The target is the YafQ family addiction module toxin from Helicobacter pylori: MLEIELKKKFTKDLKKHILNQKIELEVFDLVVENLRNQIPLDKRFKDHALSGTHKGCRECHIKPDVLLVYRVKDNVLTLVRLGSHSELF

The starting binder is a nanobody (VHH): EVQLQASGGGLVQAGGSLRLSCAASRSTSIIYTMGWYRQAPGKQRELVASIDIDGDAKYPDSVKGRFAISRDNAENTVYLQMNSLKPEDTAVYYCNTIDLLGRDFWGQGTQVTVSS

The site is mostly helical, with help from strand residues Ile4, Leu6 and Leu79. Hydrophobic target residues such as Phe10, Leu14, Ile18 and Phe28 sit among the charged Lys12, Lys15, Asp29 and Arg36. The nanobody reaches them with its three binding loops, CDR1, CDR2 and CDR3. Numbering runs sequentially along each chain and follows no antibody scheme.

All structures here are computed, so every effect on binding is a prediction, not a measurement. Each design is compared with the parent sequence, meaning the best one so far.

## Design 1: Asp54 and Leu101

What does D54R + L101I do? The design ranks far worse, and its placement on the target is uncertain. In the parent sequence, CDR2's Asp54 forms a salt bridge with target Lys12, while CDR3's Leu101 rests against target Leu25, Glu26 and Asp29. Arginine may repel the nearby lysines, though either change could be responsible.

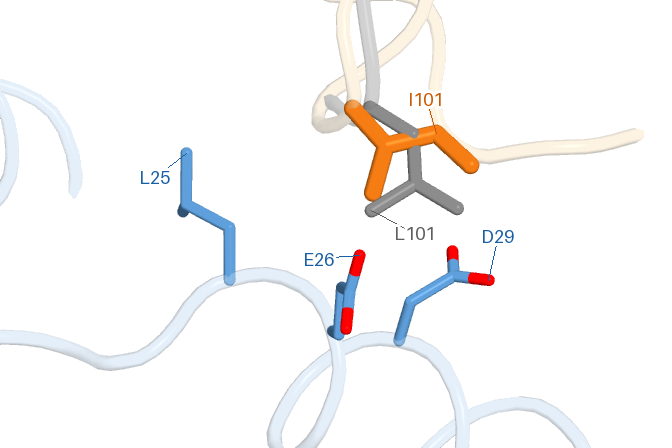
L101I overlaid on the parent pose, with the old side chain gray, the new one orange, and target Leu25, Glu26 and Asp29 blue. Each close-up shows one of several predicted models, with close polar atoms joined by dashes; some don't hold up in repeat predictions, and the text doesn't count them.

## Design 2: Ile53 and Asp56

How does I53N + D56Y fare in CDR2? It scores far below the parent sequence, with no reliable binding mode. Ile53 had touched target Leu6 and Thr11, and Asp56 had paired with target Lys15. A hydrophobic side chain and a charge go together, so their costs cannot be separated.

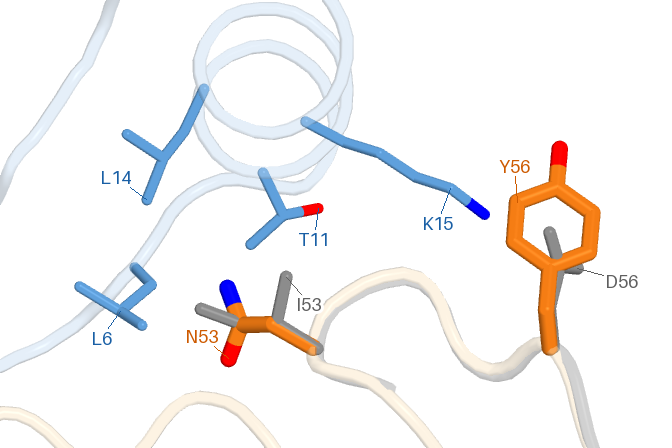
I53N + D56Y overlaid on the parent pose, near target Leu6, Thr11, Leu14 and Lys15.

## Design 3: Tyr32

What about Y32D in CDR1? The modelled interaction gets much weaker, and no dependable pose emerges. The tyrosine ring had covered target Ile18, a nonpolar surface that a short, charged aspartate probably suits poorly.

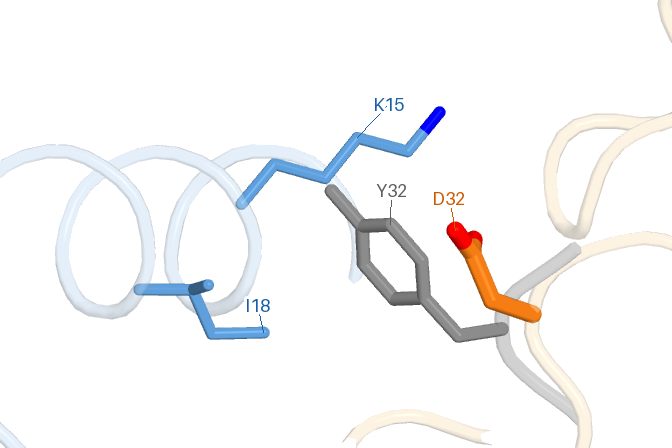
Y32D beside target Lys15 and Ile18.

## Design 4: Asp54 and Leu100

What happens when D54Y + L100F adds aromatic rings? This design ranks far worse and cannot be placed with confidence. Tyrosine cannot supply Asp54's salt bridge to target Lys12, and phenylalanine may crowd the spot where CDR3's Leu100 meets target Phe28.

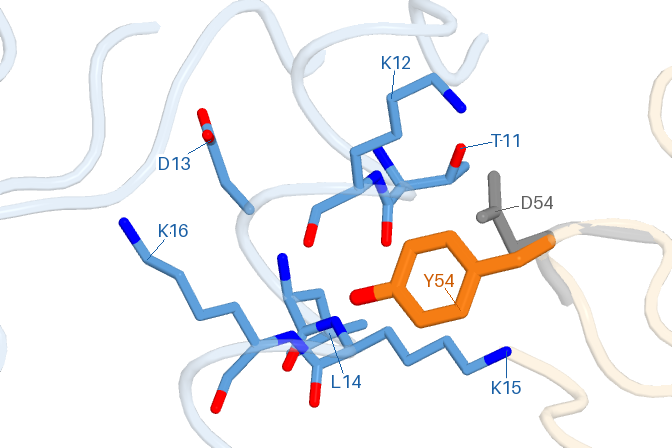
D54Y overlaid on the parent pose, along target Thr11 through Lys16.

## Design 5: Ile30

Does I30L, which moves a side-chain branch in CDR1, matter? The ranking is about level, and the parent sequence stays. Isoleucine contacts target Phe10, Phe28 and Val32, whereas leucine keeps Phe10. Either hydrophobic shape seems acceptable.

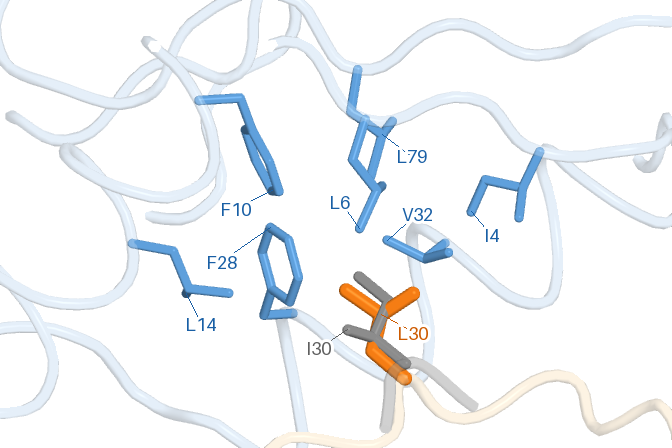
I30L among target residues including Phe10, Phe28 and Val32.

## Design 6: Ser29

What does a negative charge from S29D do in CDR1? The modelled interaction gets weaker. Binder Ser29 had hydrogen-bonded to target Asp29, and the new aspartate pairs with target Arg36 instead. Binder Ser27 loses its backbone hydrogen bond to that arginine, and binder Ile30 loses target Phe10 and Phe28. The new salt bridge apparently comes at the expense of the loop's fit.

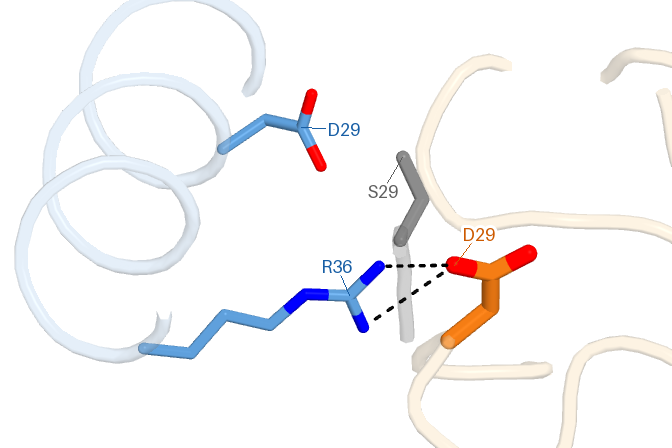
S29D with target Asp29 and Arg36.

## Design 7: Asp52

How does trading a charge for a ring with D52Y turn out? It ranks better and becomes the parent sequence. This CDR2 position gives up its salt bridge to target Lys15 but still lies against it. Binder Asp54 switches its salt bridge from target Lys12 to Lys15 and gains target Thr11, while binder Tyr32 also reaches Lys15. Lysine has a hydrocarbon stem and a charged tip, so a mix of rings and acids may suit it better than a cluster of acids.

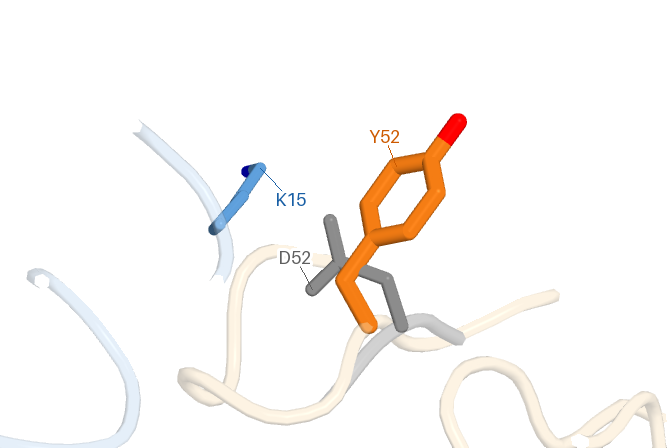
D52Y next to target Lys15.

## Design 8: Ser29 and Asp56

Where does S29E + D56S land? Far below the new parent sequence, without a trustworthy pose. Glutamate puts a like charge where serine had hydrogen-bonded to target Asp29, and Ser56 lacks the charge that paired with target Lys15. Either could hurt.

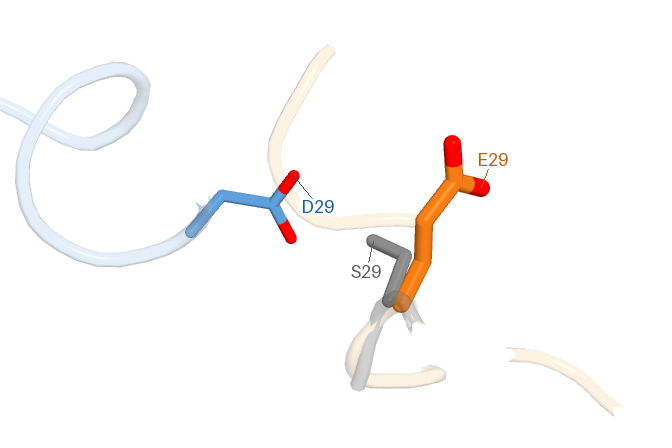
S29E overlaid on the parent pose, by target Asp29.

## Design 9: Threonine at 54

What is the effect of D54T alone? The design ranks far worse, and its binding geometry is unresolved. Asp54 had nestled against target Thr11, Lys12 and Lys15, forming a salt bridge with the last. Threonine is similar in size but neutral and branched, suggesting that charge or shape matters here.

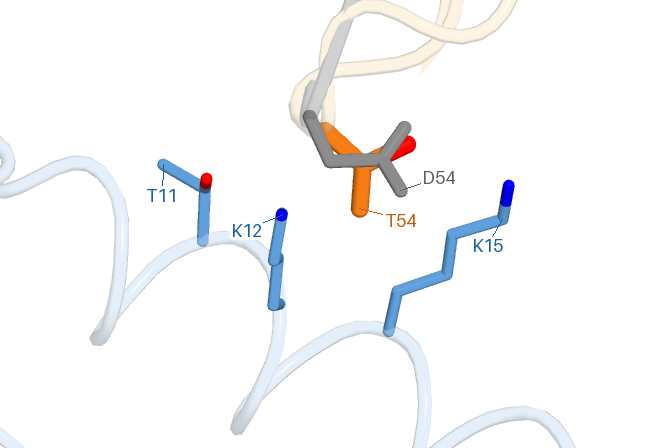
D54T overlaid on the parent pose, with target Thr11, Lys12 and Lys15.

## Design 10: Tyrosine at 54

And D54Y on its own? The modelled interaction gets much weaker. Tyrosine still touches target Thr11 and Lys15, but the salt bridge is gone. Binder Tyr32 and Tyr52 also lose Lys15, and binder Ile30 loses target Leu6, so Asp54 may help hold its neighbours in place.

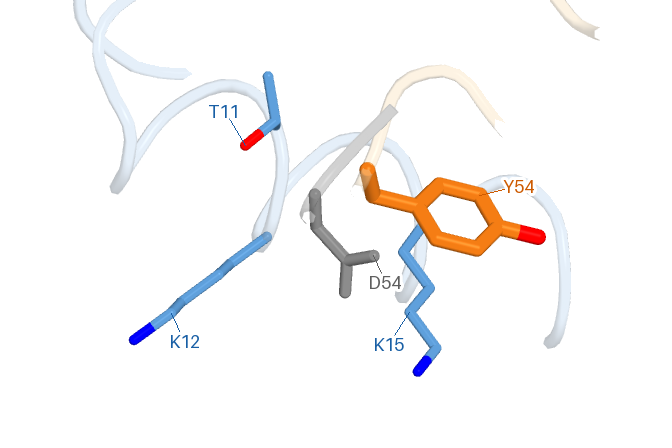
D54Y facing target Thr11, Lys12 and Lys15.

## Design 11: Ser27

What comes of S27D in CDR1? It scores about the same and is not kept. Asp27 only grazes target Arg36, and binder Ile30 loses target Val32. However, the backbone hydrogen bond to Arg36 passes from Ser27 to binder Arg26, which may compensate.

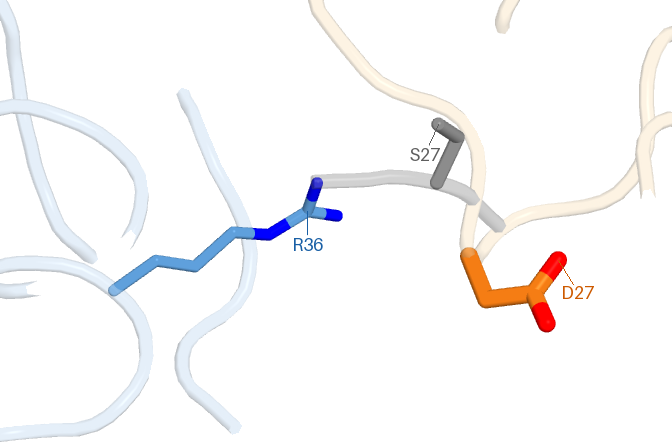
S27D near target Arg36.

## Design 12: Ile53

How does I53T compare? It ranks far worse, with no convincing placement on the target. Threonine keeps isoleucine's branching but is smaller and more polar, so the contact with target Leu6 and Thr11 probably depends on hydrophobic bulk.

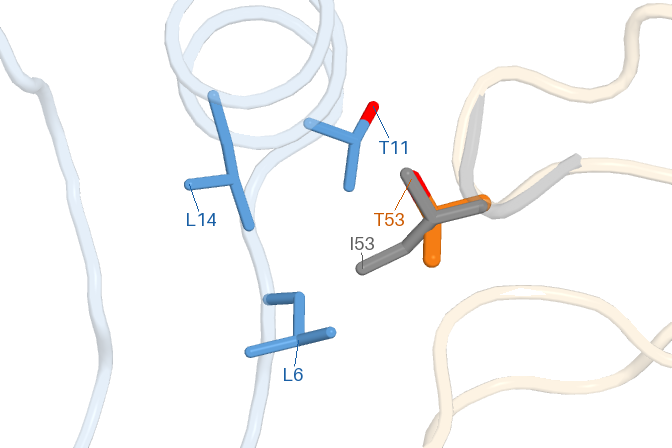
I53T overlaid on the parent pose, with target Leu6, Thr11 and Leu14.

## Design 13: Arg26 and Ile30

What does R26N + I30L do in CDR1? It scores above the parent sequence, and both changes carry forward. Arg26's salt bridge to target Glu3 disappears, and Asn26 makes no lasting contact. Leu30 keeps target Leu6 and Phe28 while exchanging Ile4 and Val32 for Phe10. I30L alone was neutral in an earlier background, so the gain could reflect R26N, the pairing, or the presence of Tyr52.

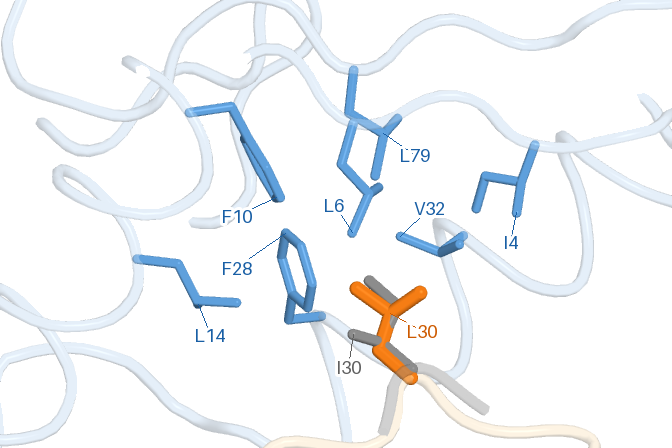
I30L amid target residues including Leu6, Phe10 and Phe28.

## Design 14: Ser29 and Tyr52

What if S29Y + Y52D adds a ring to CDR1 and restores the CDR2 aspartate? The result ranks far worse. Tyr29 leans on target Glu33 in place of serine's hydrogen bond to target Asp29. Asp52 regains its salt bridge to target Lys15, but binder Asp54 loses its own, Tyr32 leaves that lysine, and binder Leu100 leaves target Leu14. This partly undoes the arrangement from design 7, though S29Y may share the blame.

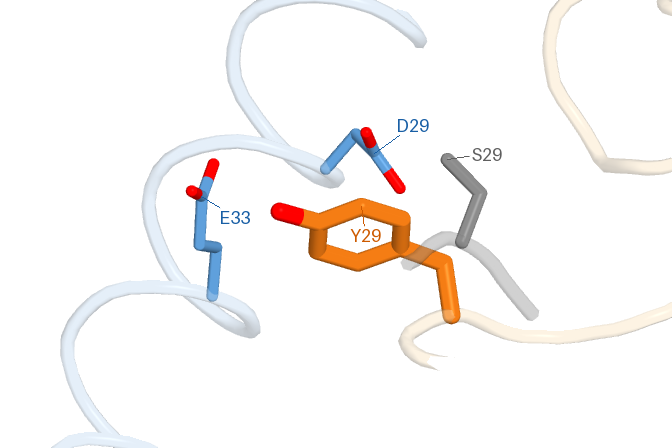
S29Y with target Asp29 and Glu33.

## Design 15: Thr33 and Asp104

Does T33I + D104E, in CDR1 and CDR3, make a difference? The modelled interaction gets stronger, and this becomes the parent sequence. Neither position touches the target consistently, before or after, so the contacts do not explain the gain.

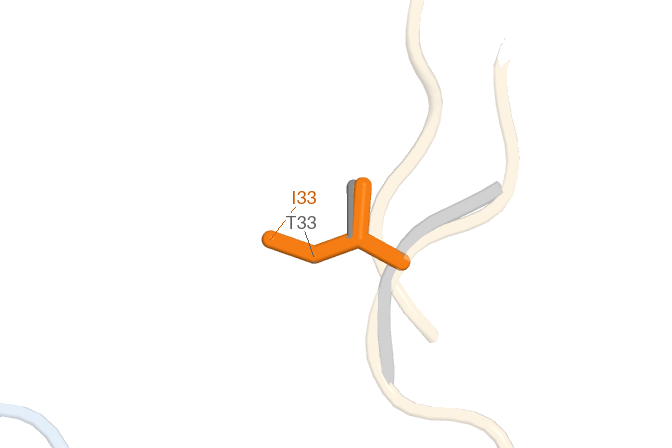
T33I, with no target residue close enough to draw.

## Design 16: Tyr32 and Asp54

How does the more hydrophobic Y32W + D54L perform? It scores far below the parent sequence, and its pose is uncertain. Tryptophan may fit poorly where Tyr32 met target Lys15 and Ile18. Leucine removes Asp54's charge, a loss that has accompanied poor results before.

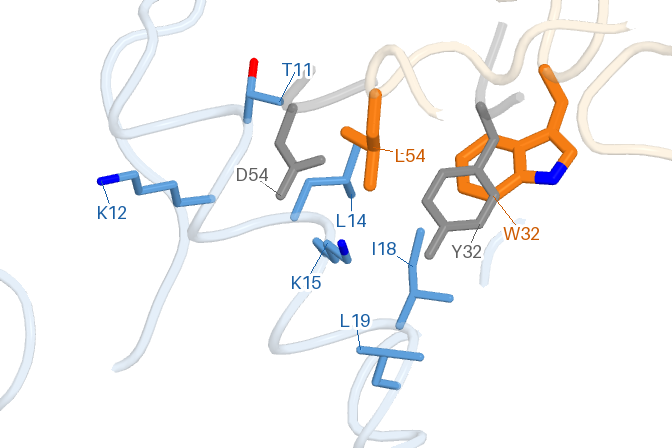
Y32W + D54L near target residues including Lys12, Lys15 and Ile18.

## Design 17: Threonine at 29

What does the extra methyl group of S29T bring? The ranking is essentially unchanged, so serine stays. Threonine preserves the hydrogen bond to target Asp29 and adds some packing against it. It is the only replacement tried here that keeps a small hydroxyl side chain, which may be why it is tolerated.

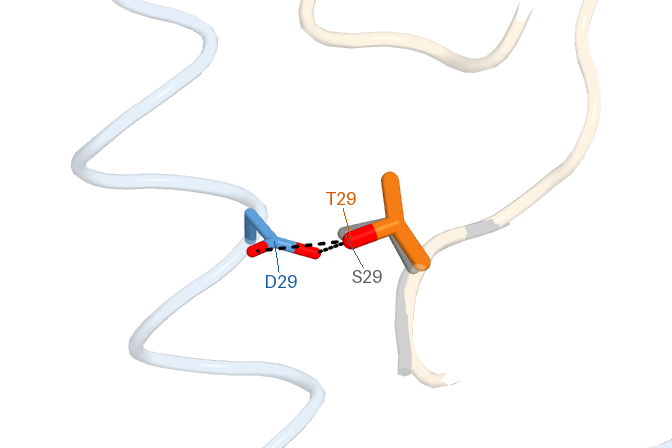
S29T beside target Asp29.

## Design 18: Tyr52 and Ile53

What follows when Y52W + I53V enlarges one CDR2 residue and trims the next? The design ranks far worse. Trp52 keeps target Lys15 and reaches Leu19, but Val53 retains only target Thr11, and binder Leu100 loses target Leu14. Position 53's lost contact with target Leu6 may matter, as I53T hinted, but neither change is tested alone.

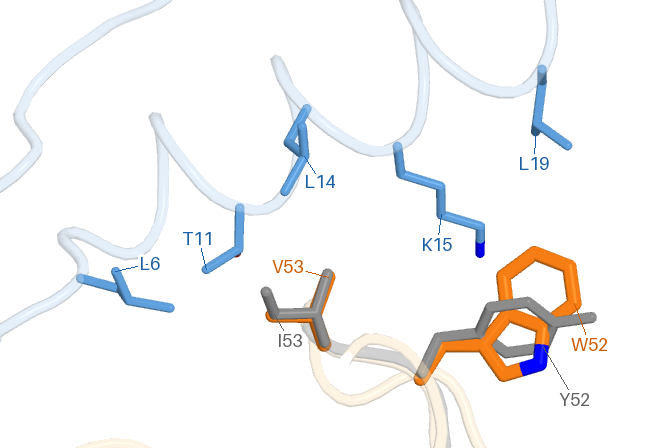
Y52W + I53V with target Leu6, Thr11, Leu14, Lys15 and Leu19.

## Design 19: Thr28 and Asp54

How does T28H + D54E fare? The modelled interaction gets much weaker. In CDR1, Thr28 had only brushed target Asp29, and His28 meets target Met1 instead. Glu54 keeps aspartate's contacts, including the salt bridge to target Lys15. The contacts offer no clear explanation, and either the histidine or the longer acid could be at fault.

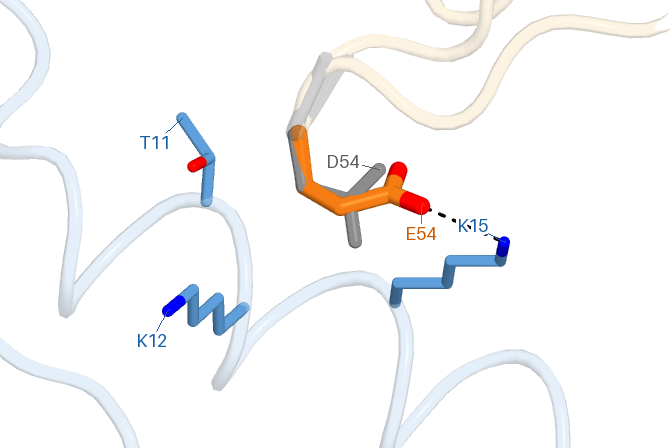
D54E against target Thr11, Lys12 and Lys15.

## What this target wants

The best overall is design 15, carrying R26N + I30L + T33I + D52Y + D104E. It ranks far better than the start, and its interface is predicted with confidence.

Its sequence is: EVQLQASGGGLVQAGGSLRLSCAASNSTSLIYIMGWYRQAPGKQRELVASIYIDGDAKYPDSVKGRFAISRDNAENTVYLQMNSLKPEDTAVYYCNTIDLLGREFWGQGTQVTVSS

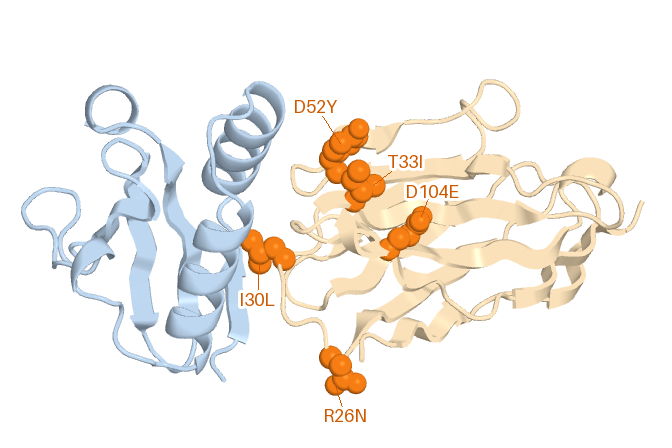
The whole final complex, with the target pale blue, the binder pale orange, and side chains that differ from the start as orange spheres.

The predictions favor surrounding target Lys15 with both rings and acids: binder Tyr32 and Tyr52 for packing, and Asp54 and Asp56 for salt bridges. Every design that replaces Asp54 ranks far worse, although only threonine and tyrosine are tested alone.

They also favor hydrophobic side chains over the target's nonpolar surface. Binder Leu30 meets target Leu6, Phe10 and Phe28, and binder Ile53 meets target Leu6 and Thr11. In CDR3, Leu100 covers target Leu14 and Phe28, while Leu101 lies along target Leu25, Glu26 and Asp29. These CDR3 leucines, like Asp56, are only changed alongside other residues, so their individual importance is less certain. Binder position 29 does best with serine or threonine, hydrogen-bonded to target Asp29.

The predictions argue against acids at binder positions 29 and 32, smaller or polar residues at 53, and giving up Asp54. A new salt bridge is best judged by what happens to the packing around it.